# Side-chain swaps in a minibinder against dihydrofolate reductase

The starting design is a 74-residue minibinder that lies across loops and helices of its target, dihydrofolate reductase.

Target sequence: METAGRPRISLVVAAADNGVIGRDGGMPWHLPADLAHFKKVTMGKPVVMGRRTHESIGRPLPGRLNLVLSRDSGYQPAGCRRVGSLDEAVSIAADTGANEVMVIGGGGVYRDALPVADRILLTRVHAEPEGDTWFPDPEPGDWREASRSERAADDRNPHALSFIELLRRR

Starting design: KKKVEVFPELIKSDKNYVLYRLKIYVYDKDENGKLKLSPKSEGGLFNFPVTKEIAKDYLSLLDLTEEEYDIELF

Backbone model:
Amino acid sequence: METAGRPRISLVVAAADNGVIGRDGGMPWHLPADLAHFKKVTMGKPVVMGRRTHESIGRPLPGRLNLVLSRDSGYQPAGCRRVGSLDEAVSIAADTGANEVMVIGGGGVYRDALPVADRILLTRVHAEPEGDTWFPDPEPGDWREASRSERAADDRNPHALSFIELLRRR
Amino acid sequence: KKKVEVFPELIKSDKNYVLYRLKIYVYDKDENGKLKLSPKSEGGLFNFPVTKEIAKDYLSLLDLTEEEYDIELF
């Protein structure tokens, strides 16, 4: 059930054909086209991530309110705001006047956010890397494909990409 | 221009697998024109060896444009 007045919750995720999103907190690919897409869709918006994802990035993402999920109330990530729950993250985002919150990982945070998300901005990476963290395929009965664009592999991007916008069916 | 030094550090390896983390040192000029180290940062995690081009793409994600720095990769 959607709470009135809440910011829209959008997931931003790059997942391989086999569902892999990471291994040991690292990214299994280097794809500048996906990095550019990620920056474009998140810039100026609150971003929510798990502690491991924040530590994997290594620094706060500039131009965005960085909200880091952690049960450790003593955790004080520099340049970020720690939150104890997704609901707290959404509440803080709303207090800043934002109308959208971007969930950027990792696997646990995606799993917790998926039942309440309104939109998924999925980059399908056409590869099958080994990994230890997955993003589940969105159920077609729950999600409608609103747009899709294809990008062929090139010298800088060794895998082809599909940029897919999915909206929750209501 | 700033000077940026990037040290890819091998954290873990196993069979056909590697994990690297970037250690990133950014130097600015102080009031006397001498290079001064800004706060040290550890960068992202990569399942592949990091080239200078990969490091530049990562720095661009962190709002450091190529026009702002000279980079060395060690």

The binder's loop residues L45 and N47 form backbone hydrogen bonds with target M27, while F48 rests against target P28, W29 and H30. On one side, the binder's first helix brings D57 to target H30 and R156, and L61 to target F38. Its strands place K12 and Y17 beside target D24, and S41 beside target R59.

All structures and binding effects here are model predictions, so experiments could show something different. Each design is compared with its parent, the best design up to that point.

## Y17K

Binder Y17, on the second strand, touches target R23 and D24 and hydrogen-bonds to the latter. May I ask whether Y17K loosens the binder's hold?

No, the predicted hold is about the same, and the parent stays. Lysine keeps the R23 contact and gives up D24 for a salt bridge with target E130, so the gain may simply offset the loss.

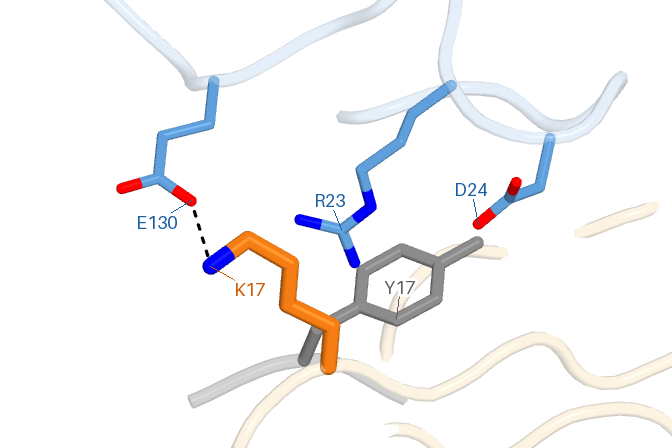
Y17K with target R23, D24 and E130, showing the old side chain in gray, the new one in orange and target residues in blue. Only one of the repeated predictions is pictured each time, with dashes for its possible hydrogen bonds; the text counts only contacts that most of the models share.

## G43F+L61Y

Binder G43, on the third strand, only grazes target S56, I57 and G58, while binder L61 leans on target F38. Should I prioritize G43F+L61Y when choosing binders to make?

No, predicted binding falls, and the pair is dropped. The design cannot be placed reliably on the target, so its contacts are unknown. Either new ring might crowd the interface, but neither swap can be blamed individually.

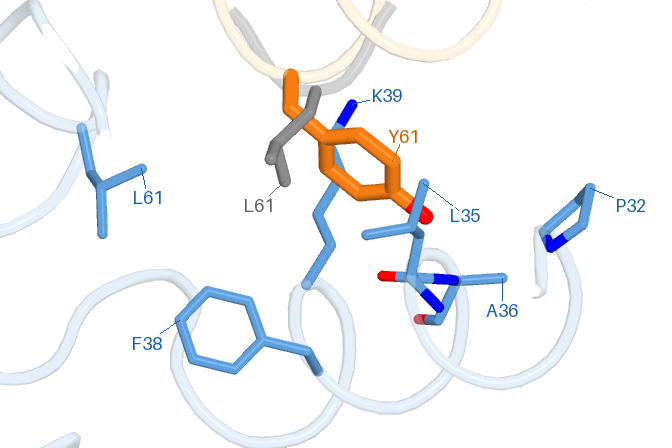
L61Y, laid onto the parent's pose, with target P32, L35, A36, F38, K39 and L61.

## L19E

Binder L19, on the second strand, lies just within reach of target R23, D24 and G26. What impact does L19E have on binding strength?

Computed binding strength decreases, so leucine stays. No dependable pose emerges, although an added negative charge could plausibly be repelled by target D24.

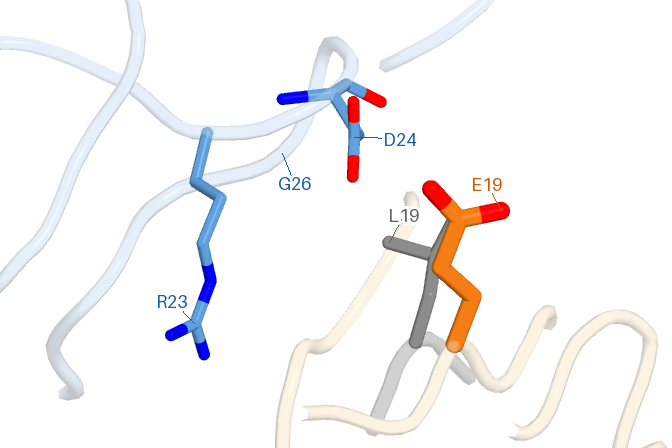
L19E beside target R23, D24 and G26.

## N47E

Besides pairing backbones with target M27, the binder's loop residue N47 hydrogen-bonds to the backbone of target R23 and nestles against G26, M27 and P28. What is N47E likely to do to binding?

It is predicted to diminish binding sharply, and the swap is discarded. The binder's placement becomes uncertain. Asparagine's amide can donate a hydrogen bond to a backbone carbonyl, whereas glutamate's carboxylate cannot, and the longer, charged side chain probably fits this target loop poorly.

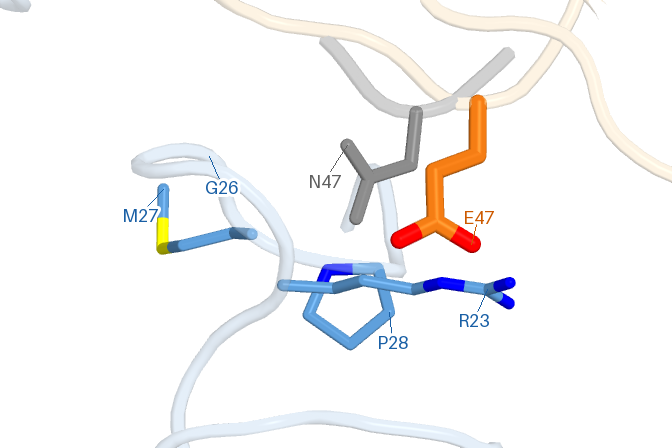
N47E among target R23, G26, M27 and P28.

## D57L

Binder D57, in the first helix, touches target H30 and P32, hydrogen-bonds to H30 and forms a salt bridge with target R156. Does D57L make the association less stable?

Yes, the modelled association becomes far less stable, and aspartate stays. There is no trustworthy pose to inspect, but leucine can supply neither polar interaction, which likely accounts for the loss.

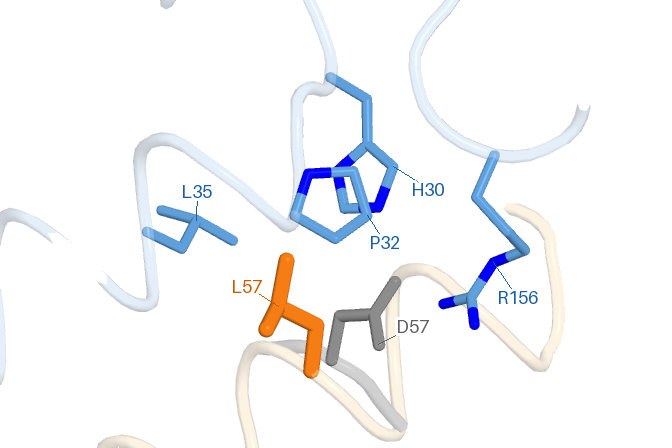
D57L, laid onto the parent's pose, with target H30, P32, L35 and R156.

## P39E

Binder P39, on the third strand, makes no lasting contact with the target. Does P39E reduce how well the binder holds on?

No, the predicted hold becomes much firmer, and this design becomes the parent. Glutamate lies against target R59 and forms a salt bridge with it. Binder S41 loses its contact with that arginine, while binder L61 gains one with the target's own L61. The likeliest source of the gain is a new charge pair at a previously idle position.

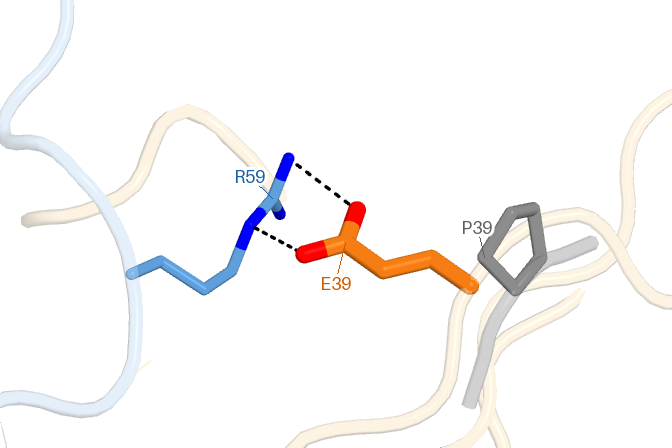
P39E next to target R59.

## Y17W+D63T

In this parent, binder Y17 still meets target R23 and D24, and the binder's loop residue D63 touches target P62 and makes a salt bridge with target K39. Does Y17W+D63T deserve priority?

No, binding is expected to fall, and neither swap is kept. Tryptophan retains only the R23 contact, while threonine turns to target R59, touching it and making a backbone hydrogen bond. Binder L61 shifts from target F38 and L61 to P32 and L35, and binder L62 picks up target F38. Losing the K39 salt bridge may matter, though this design cannot separate the two swaps.

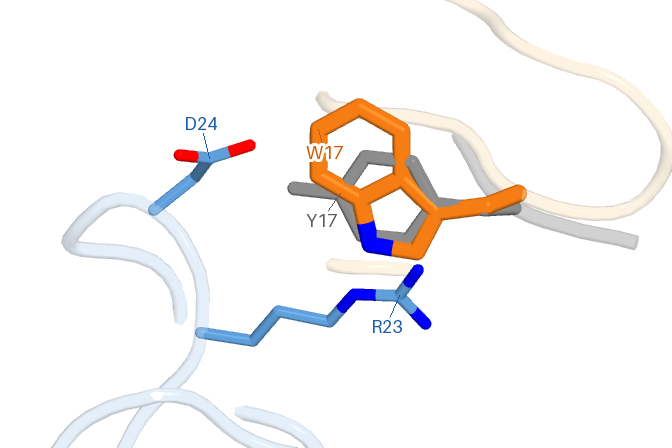
Y17W alongside target R23 and D24.

## E39D+Y58F

Binder E39 rests on target R59 and pairs with its charge. Binder Y58, in the first helix, touches target I57 and hydrogen-bonds to its backbone. How does E39D+Y58F affect binding strength?

Predicted binding strength increases, and both swaps pass into the new parent. Aspartate keeps the salt bridge without lying against R59, and binder S41 regains its contact there. Phenylalanine stays on I57 without the hydrogen bond, while binder N47 loses touch with target G26. A shorter acid or a less polar ring may fit better, but the credit cannot be assigned to either alone.

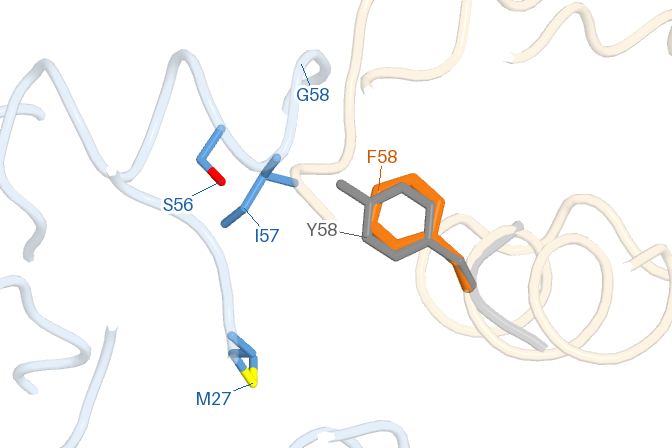
Y58F with target M27, S56, I57 and G58.

## D57E

Binder D57 continues to engage target H30, P32 and R156. What is D57E, which lengthens the acid by one carbon, likely to do?

It is predicted to diminish binding, so the parent stands. Glutamate makes the same interactions, and binder N47 regains target G26, so the contacts do not explain the result. Together with D57L, it suggests that both charge and length matter here.

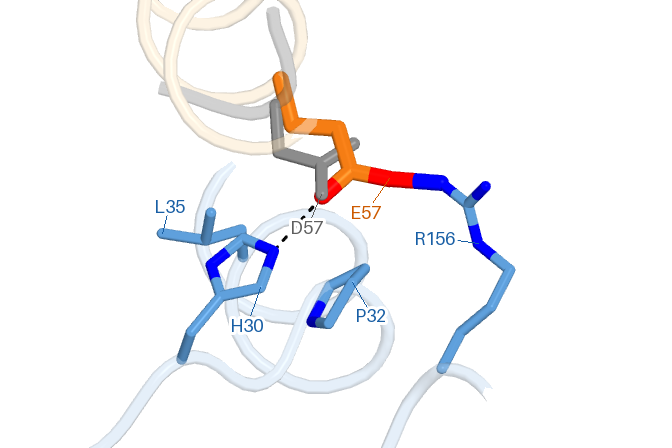
D57E near target H30, P32, L35 and R156.

## R21K

Binder R21, on the second strand, has no consistent partner on the target. Does R21K destabilize the association?

No, computed stability is about the same, and the swap is not adopted. Lysine finds no regular partner either, so exchanging these positive side chains probably leaves the interface undisturbed.

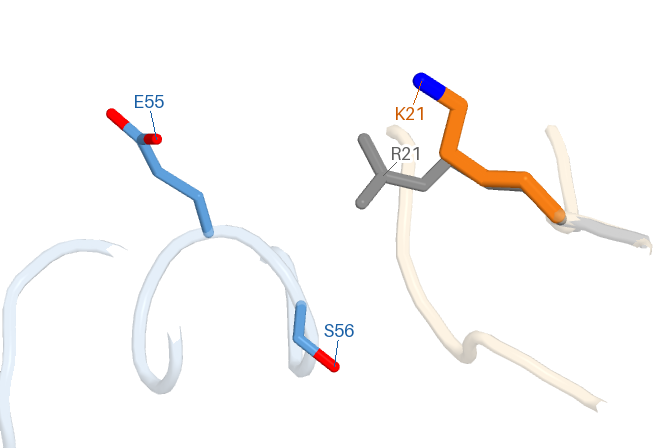
R21K shown with target E55 and S56.

## D63G

Binder D63 pairs with target K39 and sits against target P62. Might I ask whether D63G weakens the hold?

Yes, the predicted hold is reduced, and aspartate remains. Glycine scarcely reaches P62, the salt bridge is gone, and binder S60 also loses its backbone hydrogen bond to target K39. The acid seems to secure this edge of the interface, which fits the earlier design containing D63T.

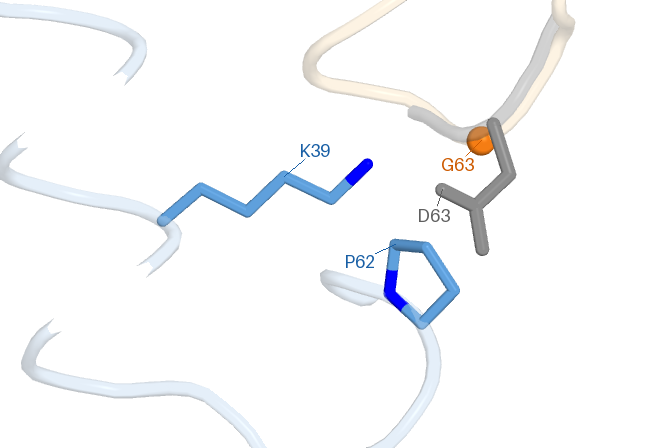
D63G beside target K39 and P62.

## L19F

In the current parent, binder L19 rests against target D24. Should L19F move up my list of binders to make?

No, move it down, since modelled binding falls. Leucine is kept. Phenylalanine touches the same residue, so the contacts offer no explanation. Considering L19E as well, a neutral side chain of moderate size may suit this spot best.

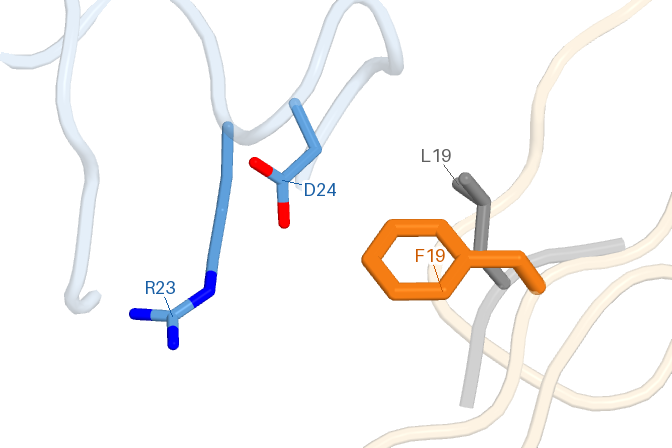
L19F with target R23 and D24.

## S41F

Binder S41, on the third strand, touches target R59. What is the impact of S41F on binding strength?

Computed binding strength increases, making this design the parent. Phenylalanine covers target G58 as well as R59, and binder K12 comes back against target D24. A broad ring probably fits over the glycine backbone and the long arginine side chain more fully than serine can.

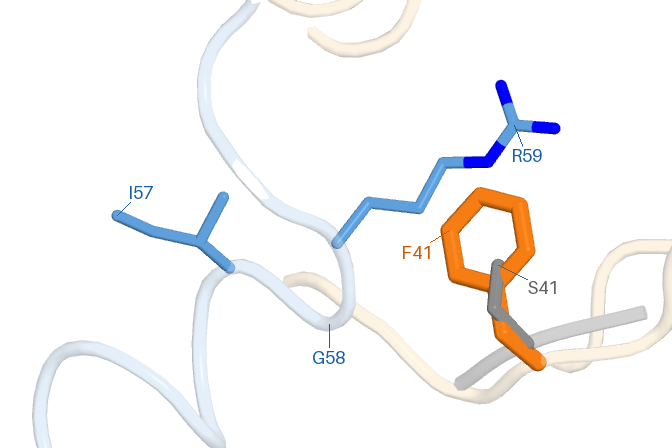
S41F near target I57, G58 and R59.

## L45Y+L62R

The binder's loop residue L45 touches target G25 and S56 and pairs backbones with target M27, while L62 in its first helix lies against target R59. What is L45Y+L62R likely to do to binding?

It is expected to diminish binding greatly, and both leucines stay. Tyrosine keeps the M27 bond and S56 contact but loses G25. Arginine touches target I57 and R59 and hydrogen-bonds to the I57 backbone. Binder L61 gains target K39, but binder F58 and K12 lose their packing against target I57 and D24, respectively. A positive charge beside R59 or extra bulk in the loop could be responsible, and the two cannot be told apart here.

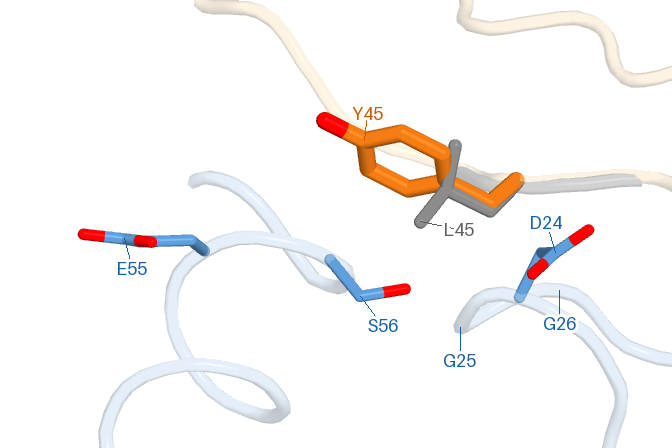
L45Y among target D24, G25, G26, E55 and S56.

## E53D

Binder E53, in the first helix, only brushes target H30 and R156. Does E53D make the complex less stable?

No, predicted stability is about the same, and the parent is retained. Aspartate stays equally peripheral, although binder K12 no longer lies against target D24. The length of this acid appears to matter little.

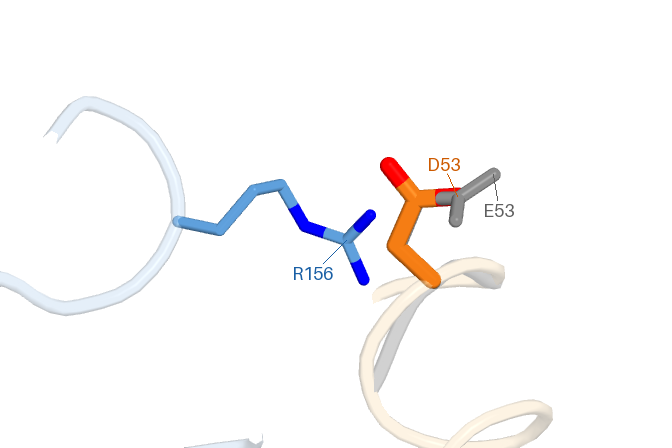
E53D next to target R156.

## Y17Q

Binder Y17 still touches target R23 and D24, with a hydrogen bond to D24. Would Y17Q reduce the binder's hold?

No, the modelled hold is essentially unaffected, and tyrosine stays. Glutamine touches only R23, which binder N47 now also lies against. As with Y17K, the hydrogen bond to D24 appears dispensable.

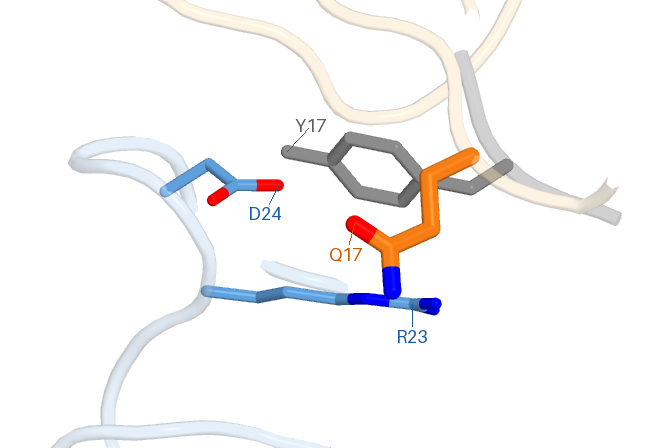
Y17Q alongside target R23 and D24.

## The resulting binder and what the target wants

The best design overall carries P39D+S41F+Y58F. It is predicted to bind far better than the starting design, and its interface is modelled with confidence.

Final design: KKKVEVFPELIKSDKNYVLYRLKIYVYDKDENGKLKLSDKFEGGLFNFPVTKEIAKDFLSLLDLTEEEYDIELF

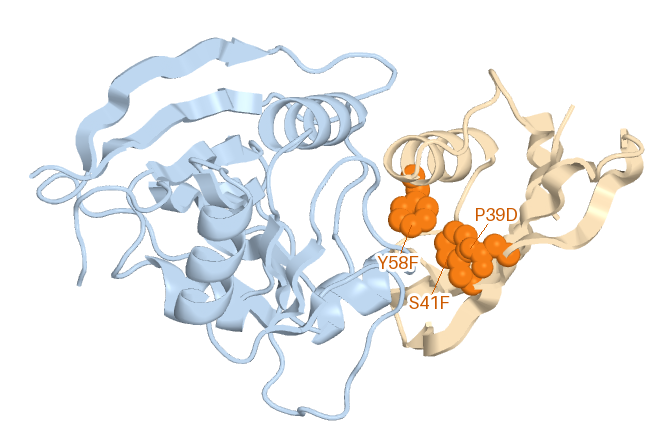
The whole final complex, with the target in pale blue, the binder in pale orange and side chains that differ from the start as orange spheres.

The predictions favor a binder loop that pairs backbones with target M27, with asparagine at binder position 47 reaching the backbone of target R23. Around it, they favor acids facing the target's positive residues: binder position 39 opposite R59, 57 opposite R156 and 63 opposite K39. Either acid makes the salt bridge at 39, whereas 57 prefers aspartate.

Nonpolar side chains complete the modelled interface. Phenylalanine is favored at binder position 41, over target G58 and R59, and fits at 58 against target I57, though its separate contribution there is unknown. Binder F48 and leucines 45, 61 and 62 supply further packing. Binder positions 17, 21 and 53 tolerate the single swaps tried.

The predictions argue against glutamate at binder position 47, removing the acid at 57 or 63, and placing an acid or a ring at 19. They also disfavor added bulk at 43 and 61 together, and tyrosine at 45 combined with arginine at 62, although these warnings rest on paired swaps only.